# Fitting an antibody to the charged loops of a bacterial amidase

A site built mostly from loops, with acidic and basic side chains scattered among nonpolar ones, poses an awkward chemical problem. A binder has to cover the nonpolar surface while compensating any charge it takes out of water. Here the site belonged to an N-acetylmuramoyl-L-alanine amidase from Bacteroidales, and the binder was an antibody Fv. The structures and binding effects below were all computed rather than measured, so read them as predictions.

Target sequence: MRAFSFFAAFVFAYMASANPPLVIDYTSRVHLGYHAKPSRNVDIIVIHSTRCLDGDPYDVKCAIEVFQHYKVASHYMIDRQGNIYRLVAEKDIAYQAGRSVLPQNGRKMLNGSSIGIELLNSPTDPPTELQYKALAELVKDIKSRYPIKYIVGHNDIAPKRKTDPWLFDWQKFNSLIK

Starting Fv: VH: QVQLTESGPGLVAPSQSLSITCTVSGFSLTSYAVHWVRQPPGKGLEWLVVILTDGTTYYNSALKSRLSISKDNSKSQVFLKMNSLQTDDTAMYYCARDDNDWYWGQGTTLTVSS VL: DIELTQSPATLSVTPGDSVSLSCRASQSVDDFLHWYQQKSHESPRLLIKYISLSESGIPSRFSGSGSGTDFTLSINSVETEDFGMYFCQQQATAKSTFGGGTKLEIK

The two are predicted to dock like this:
């Protein structure tokens, strides 16, 4: 981040494109609840938590099967070791926000204008340090390519329906993306 | 094999303090959260408290002023303390490992009686 | 804390009857709703997790349904071994609370 301070202040795209995170592309393997659009304006990142429902709660293939069962999706999933999986192309809509309202301005129907990122964790098991690092790197990369105005939890946009991201430390996360 | 075993005083007088130990084996307290749950005779389950892997704790709001939980990772022990006991604190006390499937101990009975 | 309200408190039935037990949450618990059976002098036994996923070895006559705040455990054709207490549990937060229970007893 300090390297950003001498030149990144001059050119935003300049810093944002330096070293994008490694992403494992699963978009051709999975057919999750999304549909293509010609283009879309993205200004929101929604952070989620998920887990597998049986056996190892953090098995990535099992967690993807949970998405398939409920016919939902996010664009990215981050496992316990900080590996980043792309599940839906950013140009496409992922069905991740559901019935929701952006608290800052009352906007609804947020799937079309947002990128969803899933952390593998649980209501009694917070995200790992590697997950925070990977999340921060991914969010910085996304902000370099989209005019992101809002970074919110699923529970912020659907407080009566959702409780995730579970045990998420917003102060730690915000300090990592500065 | 996952095992949890509760041990406590059995019988205590009102106004005294309870101390119950949960000794675990087959898993590490650095990898799983542990809960305490009680069940008065003939009644339902009442969740009391959880201690997470990193030592963070959450308490039943109605009992918070009287409860504390701690653990010793190296001894594989979780400790429940409850102050100012009354007769309605008489119950079976269980510890349980948090997972998709909770693993329950057998429980230990506490009777609060003068 | 999230409260779970179970109804009815007691359900008296004849073996062979089909029954439904209700659990209502004070706020959404998403899919983090589980059902336990408890027989006298035993620790609780998990039957159904995440609303509708049966544990290994649970008879197919047990099923769960619902969403959000309203959940149901169904028992098709109650057998004599099914009598006992049934509890719902939520795990939507670190404070994992339980319902007050439904006693299933022989008529």
């Amino acid at each position: 981040m300090r390297a950003f301070s001498f030149f990144a202040a001059f050119v935003f795209a300049y810093m944002a494109s330096a070293n994008p995170p490694l992403v494992i592309d699963y978009t051709s393997r999975v057919h999750l609840g999304y549909h293509a659009k010609p283009s879309r304006n993205v200004d929101i990142i929604v952070i989620h938590s998920t887990r597998c429902l049986d056996g190892d709660p953090y098995d990535v293939k099992c967690a993807i099967e949970v998405f398939q069962h409920y016919k939902v999706a996010s664009h990215y999933m981050i496992d316990r070791q900080g590996n980043i999986y792309r599940l839906v192309a950013e140009k496409d809509i992922a069905y991740q926000a559901g019935r929701s309202v952006l608290p800052q301005n009352g906007r609804k129907m947020l799937n079309g204008s947002s990128i969803g990122i899933e952390l593998l964790n649980s209501p009694t098991d917070p995200p790992t340090e590697l997950q925070y690092k990977a999340l921060a790197e991914l969010v910085k990369d996304i902000k370099s390519r989209y005019p992101i105005k809002y970074i919110v939890g699923h529970n912020d946009i659907a407080p009566k329906r959702k409780t995730d991201p579970w045990l998420f430390d917003w102060q730690k996360f915000n300090s990592l993306i500065k | 094999q996952v095992q949890l075993t509760e041990s406590g005083p059995g019988l205590v007088a009102p106004s005294q303090s309870l101390s119950i130990t949960c000794t675990v084996s087959g898993f590490s307290l650095t990898s799983y959260a542990v809960h305490w749950v009680r069940q008065p005779p003939g009644k339902g389950l009442e969740w009391l408290v959880v201690i997470l892997t990193d030592g963070t704790t959450y308490y039943n709001s109605a009992l918070k002023s009287r409860l504390s939980i701690s653990k010793d990772n190296s001894k594989s022990q979780v400790f429940l303390k409850m102050n100012s006991l009354q007769t309605d604190d008489t119950a079976m006390y269980y510890c349980a490992r948090d997972d998709n499937d909770w693993y329950w101990g057998q429980g230990t009975t506490l009777t609060v009686s003068s | 804390d999230i409260e779970l309200t179970q109804s009815p408190a007691t359900l008296s039935v004849t073996p062979g009857d089909s029954v439904s037990l209700s659990c209502r949450a004070s706020q959404s618990v998403d899919d983090f709703l589980h059902w336990y059976q408890q027989k006298s002098h035993e620790s609780p036994r998990l039957l159904i997790k995440y609303i509708s996923l049966s544990e290994s070895g649970i008879p197919s006559r047990f099923s769960g349904s619902g969403s959000g705040t309203d959940f149901t455990l169904s028992i098709n054709s109650v057998e004599t071994e099914d009598f006992g207490m049934y509890f719902c549990q939520q795990q939507a937060t670190a404070k994992s609370t339980f319902g007050g229970g439904t006693k299933l007893e022989i008529k």

Numbering runs sequentially along each chain. Each variant was made from, and compared with, the best design at that point, called the parent sequence.

## The CDR3 loops and their neighbors

The variant with heavy-chain Asp98Glu and light-chain Tyr50Thr behaved in the model as a severely compromised binder. Heavy-chain Asp98 had packed against target Thr124 and hydrogen-bonded to it, while light-chain Tyr50 had rested on target Leu53. The variant could not be placed reliably, so its contacts were unknown. A longer acid may have spoiled the hydrogen bond, or threonine may have been too small to replace the ring, but neither mutation was tested alone.

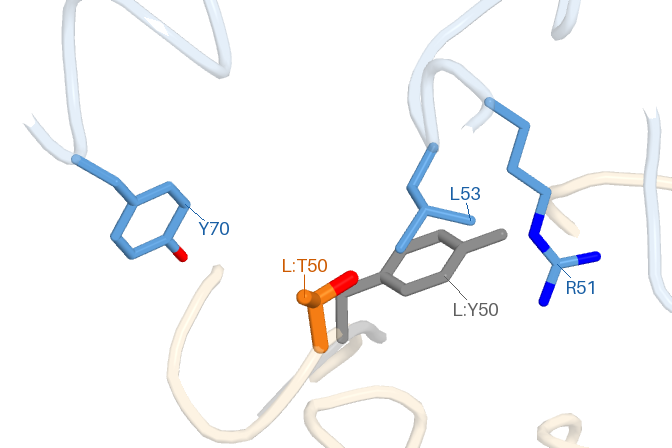
Light-chain Tyr50Thr, with the old side chain in gray, the new one in orange, and target Arg51, Leu53 and Tyr70 in blue. The close-ups each come from a single predicted structure, whose polar contacts are dashed; the description keeps to bonds found in a majority of the models.

Light-chain Ala94Pro modified CDR-L3, and predicted affinity for the target rose. Alanine had only grazed target Pro123 and Thr124, whereas proline packed against target Leu167. Proline offers a compact nonpolar ring and restricts the backbone, and either property could have helped. The mutation was carried forward.

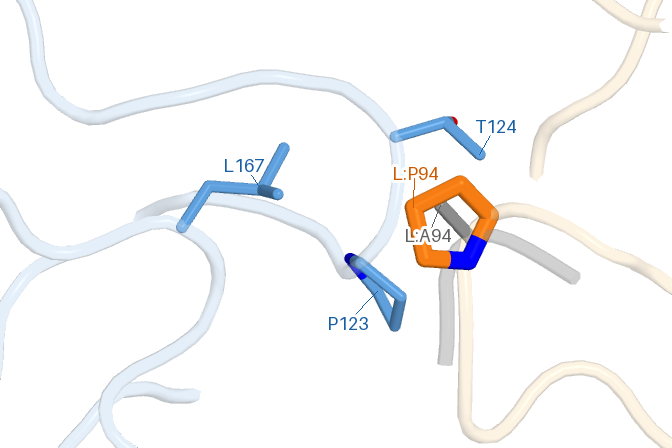
Light-chain Ala94Pro with target Pro123, Thr124 and Leu167.

Once heavy-chain Tyr58His was made, the modeled interaction was preserved at about the level of the parent sequence. This CDR-H2 tyrosine was by now only brushing target Leu167, and histidine made no consistent contact, so the larger ring apparently contributed little in this background. Tyrosine stayed.

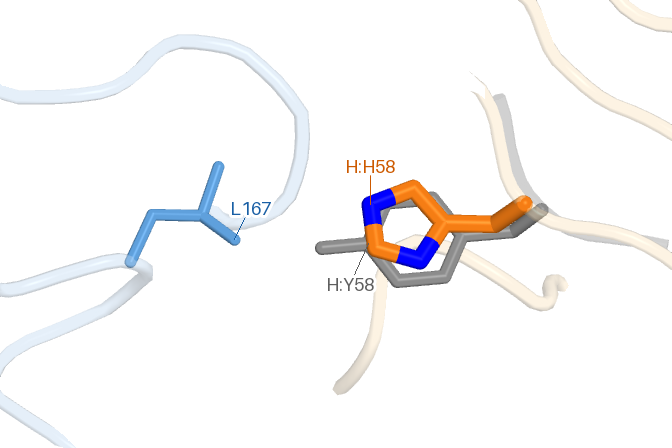
Heavy-chain Tyr58His with target Leu167.

Predicted binding with light-chain Asp31Asn improved. The aspartate, in CDR-L1, had no stable partner on the target, and asparagine merely skimmed target Leu53. So faint a contact hardly explained the gain, although removing an unpaired charge near the interface may have lowered the cost of shedding water. Asparagine joined the parent sequence.

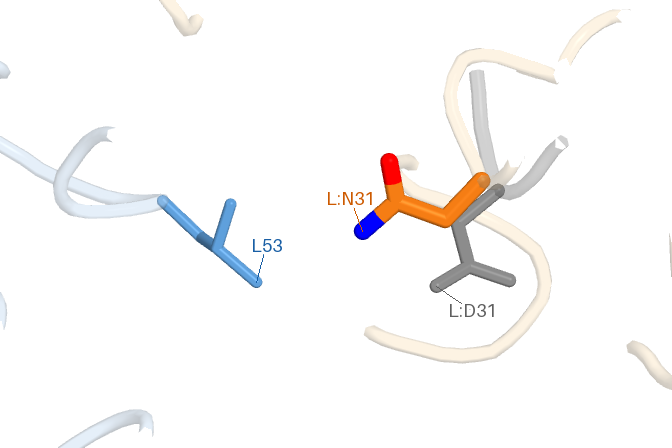
Light-chain Asp31Asn with target Leu53.

## Around target Pro123 and Thr124

When heavy-chain Leu52Phe was introduced, the computed verdict for binding was severe impairment. Leucine in CDR-H2 had packed against target Thr124, and with phenylalanine no dependable complex emerged. Both residues are hydrophobic, so shape was the likelier problem: a broad, rigid ring may not have fitted where the branched chain did.

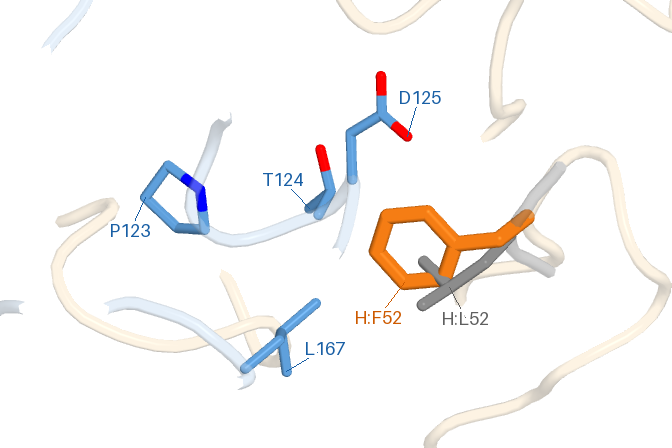
Heavy-chain Leu52Phe laid onto the parent sequence's pose, with target Pro123, Thr124, Asp125 and Leu167.

The light-chain Pro94Phe variant behaved as a far poorer binder in the prediction. Proline had sat against target Leu167, but the variant had no trustworthy bound arrangement to inspect. Since alanine had also supported a complex, excess bulk seemed a better explanation than the loss of proline's rigidity alone. Proline was retained.

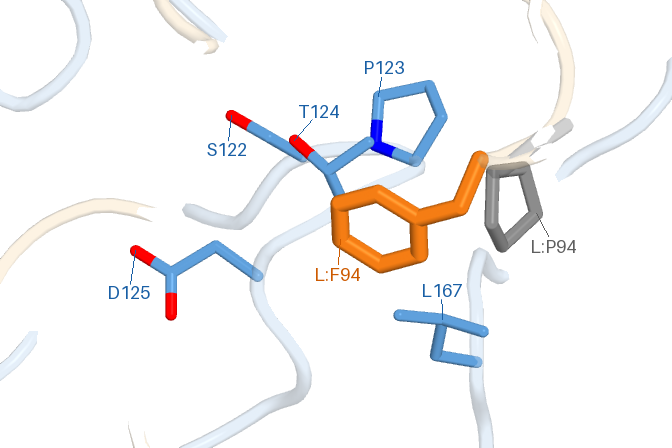
Light-chain Pro94Phe laid onto the parent sequence's pose, with target Ser122, Pro123, Thr124, Asp125 and Leu167.

With light-chain Gln91Ile modifying CDR-L3, predicted affinity held roughly steady. Both side chains made only glancing contact with target Pro123, so trading an amide for a hydrocarbon bought no real packing. Glutamine remained.

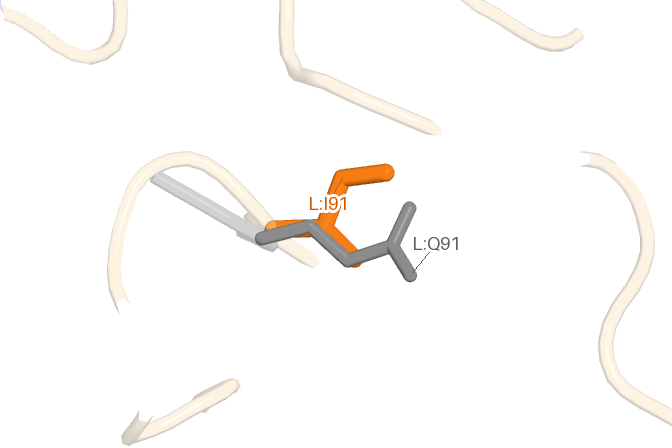
Light-chain Gln91Ile, with no target residue close enough to be drawn.

## The basic loop around target Lys162

Once light-chain Asp30Asn was made, the modeled interaction was badly undermined. Aspartate had packed against target Lys162 and formed a salt bridge with it, despite lying near the like charge of target Asp164. Asparagine barely reached target Arg161 and Lys162, and light-chain Ser28 also lost its packing against target Lys160. The salt bridge apparently outweighed any repulsion and may have positioned CDR-L1. The same substitution had helped at light-chain position 31, where the acid had no partner, but here aspartate was kept.

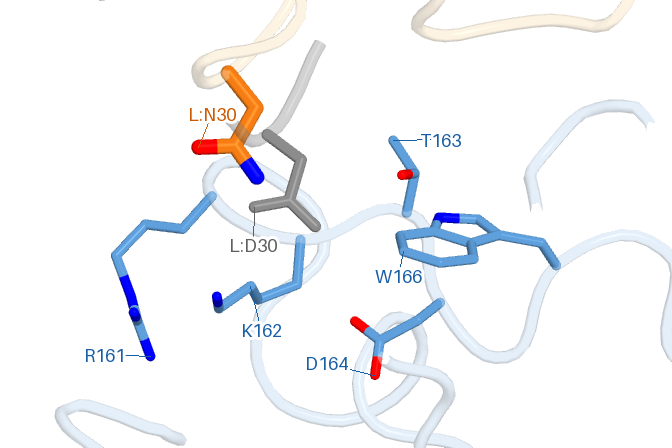
Light-chain Asp30Asn with target Arg161, Lys162, Thr163, Asp164 and Trp166.

Predicted binding with heavy-chain Asp98Thr and light-chain Ala92Leu worsened. Threonine gave up the aspartate's hydrogen bond and packing with target Thr124. Leucine packed against target Thr163, where alanine had lightly touched target Pro123, Thr163 and Trp166. Meanwhile, light-chain Ser28 lost its contact with target Lys160 and its hydrogen bond to the target Arg161 backbone, and light-chain Asp30 stopped packing against target Lys162. Leucine may have nudged CDR-L1 away, but its effect could not be separated from the heavy-chain loss. Both mutations were dropped.

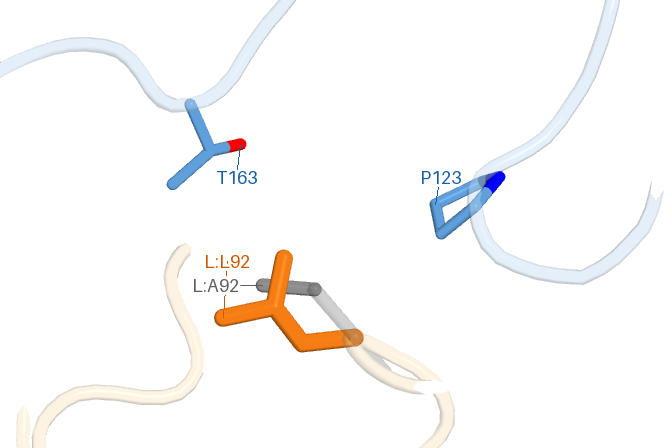
Light-chain Ala92Leu with target Pro123 and Thr163.

## The CDR2 loops and CDR-L1

Heavy-chain Asp54Asn and light-chain Glu55Leu modified both CDR2 loops, and predicted affinity rose. Heavy-chain residue 54 grazed target Pro126 before and after, and light-chain residue 55 had no lasting contact in either form. Elsewhere, light-chain Gln91 gained a hydrogen bond to target Arg51, while light-chain Ser28, Phe32 and Pro94 lost packing against target Lys160, Arg51 and Leu167, respectively. These contacts did not clearly account for the improvement. Removing acids that formed no salt bridge with the target may have helped, though neither mutation could be credited alone. Both were carried forward.

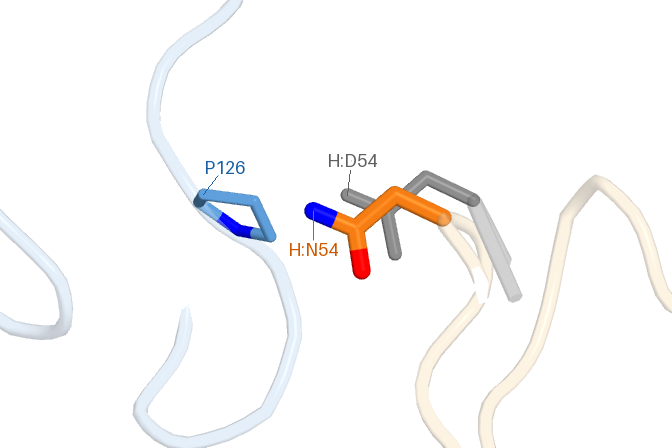
Heavy-chain Asp54Asn with target Pro126.

When light-chain Ser28Pro and Tyr50Asn were introduced, the computed verdict for binding was impairment. Proline packed against target Lys160 and Arg161 but lacked serine's hydrogen bond to the target Arg161 backbone. Asparagine kept contact with target Leu53 but lost tyrosine's hydrogen bond to target Arg51. Either lost bond could have mattered, and the pair was discarded.

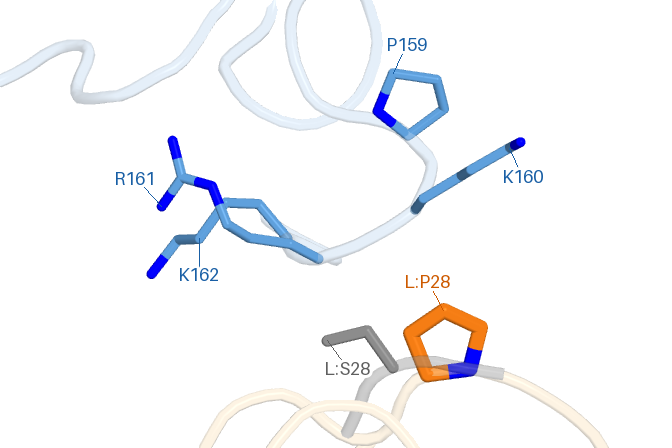
Light-chain Ser28Pro with target Pro159, Lys160, Arg161 and Lys162.

The light-chain Phe32Met variant behaved in the model as a binder about equivalent to the parent sequence. Methionine lay against target Pro123 and Trp166 just as phenylalanine had, suggesting that this patch needed nonpolar coverage more than an aromatic ring. Phenylalanine stayed.

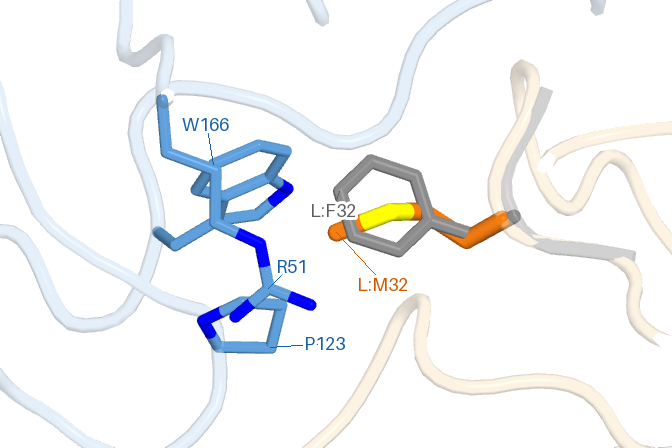
Light-chain Phe32Met with target Arg51, Pro123 and Trp166.

Once heavy-chain Thr53Ala and Thr57Ala were made, the predicted interaction was essentially preserved. The first removed a marginal contact with target Asp125, and the second changed a position that never engaged the target steadily. Light-chain Phe32 regained packing against target Arg51 without a net benefit. Both threonines looked dispensable, but the alanines were not adopted.

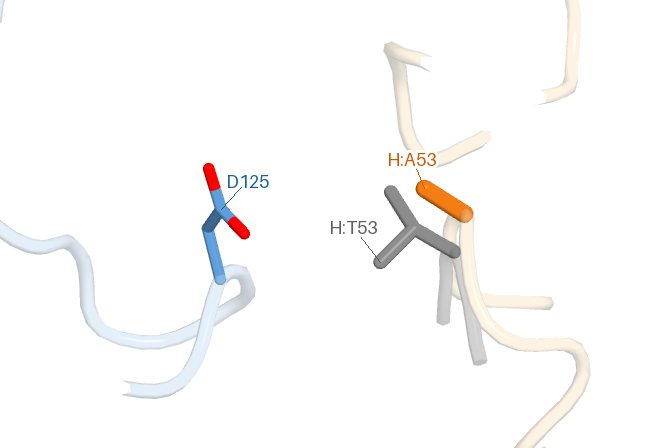
Heavy-chain Thr53Ala with target Asp125.

Predicted binding with heavy-chain Thr56Lys held. Neither residue made a persistent target contact from this CDR-H2 position, so the new positive charge apparently found no partner. The parent sequence was unchanged.

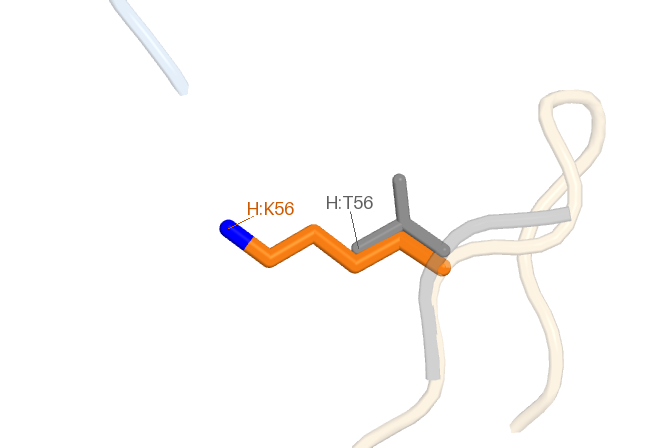
Heavy-chain Thr56Lys, with no target residue near enough to be drawn.

## Around target Arg51 and Leu53

Light-chain Leu53Ile and Gln91Thr modified the binder together, and computed affinity stayed about level. Isoleucine packed against the target's own Leu53, as leucine had. Threonine lost glutamine's hydrogen bond to target Arg51 and only brushed target Pro123. However, heavy-chain Asp99 gained a salt bridge to target Arg51 and packing against target Pro57, and light-chain Phe32 settled against that arginine too. Neither mutation was kept.

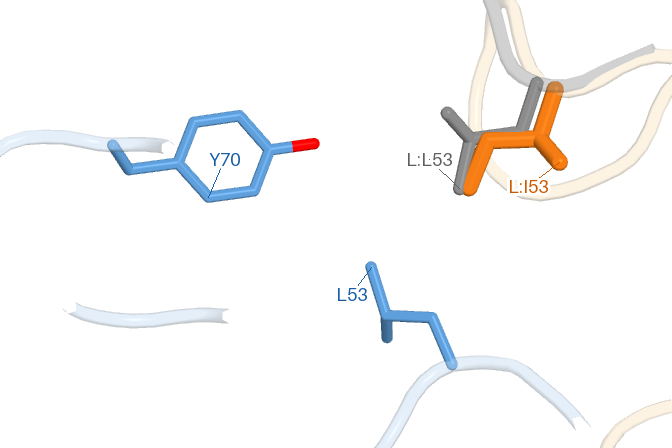
Light-chain Leu53Ile with target Leu53 and Tyr70.

When light-chain Gln91Thr was introduced alone, the predicted verdict was no appreciable change. The glutamine's hydrogen bond again disappeared, and heavy-chain Asp99 and light-chain Phe32 made the same new contacts. This time light-chain Tyr50 also lost its hydrogen bond to target Arg51. The arginine seemed able to exchange partners at little cost, and the matching outcomes implied that light-chain Leu53Ile had been roughly neutral. Glutamine remained.

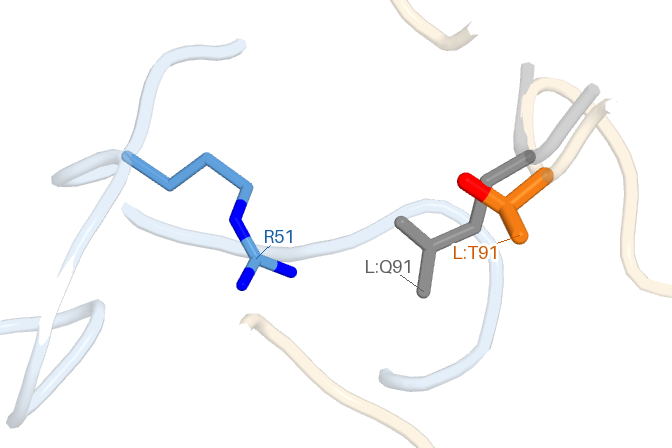
Light-chain Gln91Thr with target Arg51.

The heavy-chain Asp99Glu variant behaved as a compromised binder in the model. Aspartate in CDR-H3 had only skirted target Arg51 and Pro57. The longer glutamate formed a salt bridge with target Arg51 and hydrogen bonds to target Tyr58 and Ser122, but also came close to target Asp125. Repulsion from that acid, or the cost of burying a carboxylate, may have outweighed the new bonds. Aspartate was retained.

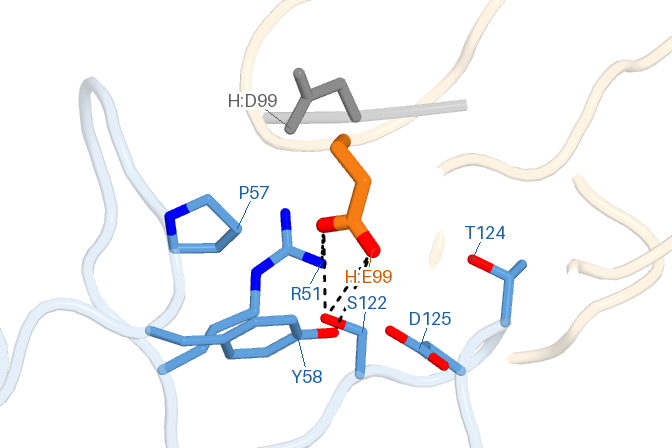
Heavy-chain Asp99Glu with target Arg51, Pro57, Tyr58, Ser122, Thr124 and Asp125.

## The interface as a whole

The best design carried heavy-chain Asp54Asn and light-chain Asp31Asn, Glu55Leu and Ala94Pro. It was predicted to bind far better than the starting Fv, with a confidently modeled interface.

Final Fv: VH: QVQLTESGPGLVAPSQSLSITCTVSGFSLTSYAVHWVRQPPGKGLEWLVVILTNGTTYYNSALKSRLSISKDNSKSQVFLKMNSLQTDDTAMYYCARDDNDWYWGQGTTLTVSS VL: DIELTQSPATLSVTPGDSVSLSCRASQSVDNFLHWYQQKSHESPRLLIKYISLSLSGIPSRFSGSGSGTDFTLSINSVETEDFGMYFCQQQATPKSTFGGGTKLEIK

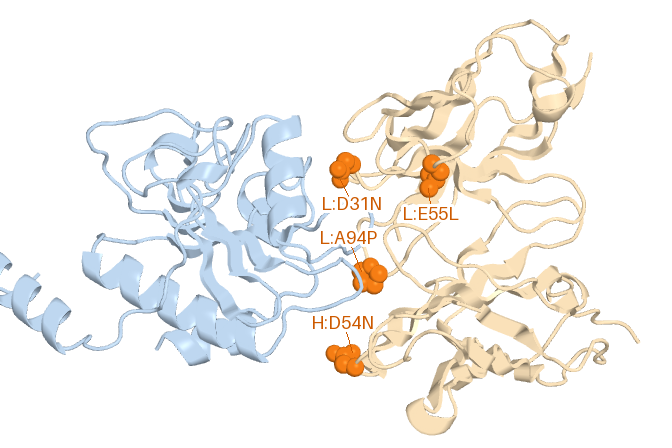
The whole final complex, with the target in pale blue, the binder in pale orange, and side chains that differ from the start as orange spheres.

The predictions favored an acid at light-chain position 30, paired with target Lys162, and a sizable nonpolar side chain at light-chain position 32 over target Pro123 and Trp166. Against target Thr124, they favored heavy-chain Leu52 and Asp98. They also favored hydrogen bonds from light-chain Ser28 to the target Arg161 backbone and from light-chain Tyr50 to target Arg51, though the evidence for these two residues and heavy-chain Asp98 came only from paired mutations.

Target Leu53 was covered by light-chain Tyr50 and an aliphatic residue at light-chain position 53. Nearby, heavy-chain Asn100 hydrogen-bonded to target Arg51 and the backbone of target Cys52 and Gly55, and light-chain Lys49 formed a salt bridge with target Asp54, although neither binder residue was varied.

Around that core, the models preferred a compact proline at light-chain position 94 and neutral replacements for peripheral acids without a target partner. They disfavored phenylalanine at heavy-chain position 52 or light-chain position 94, neutralizing light-chain Asp30, and lengthening heavy-chain Asp99 toward target Asp125.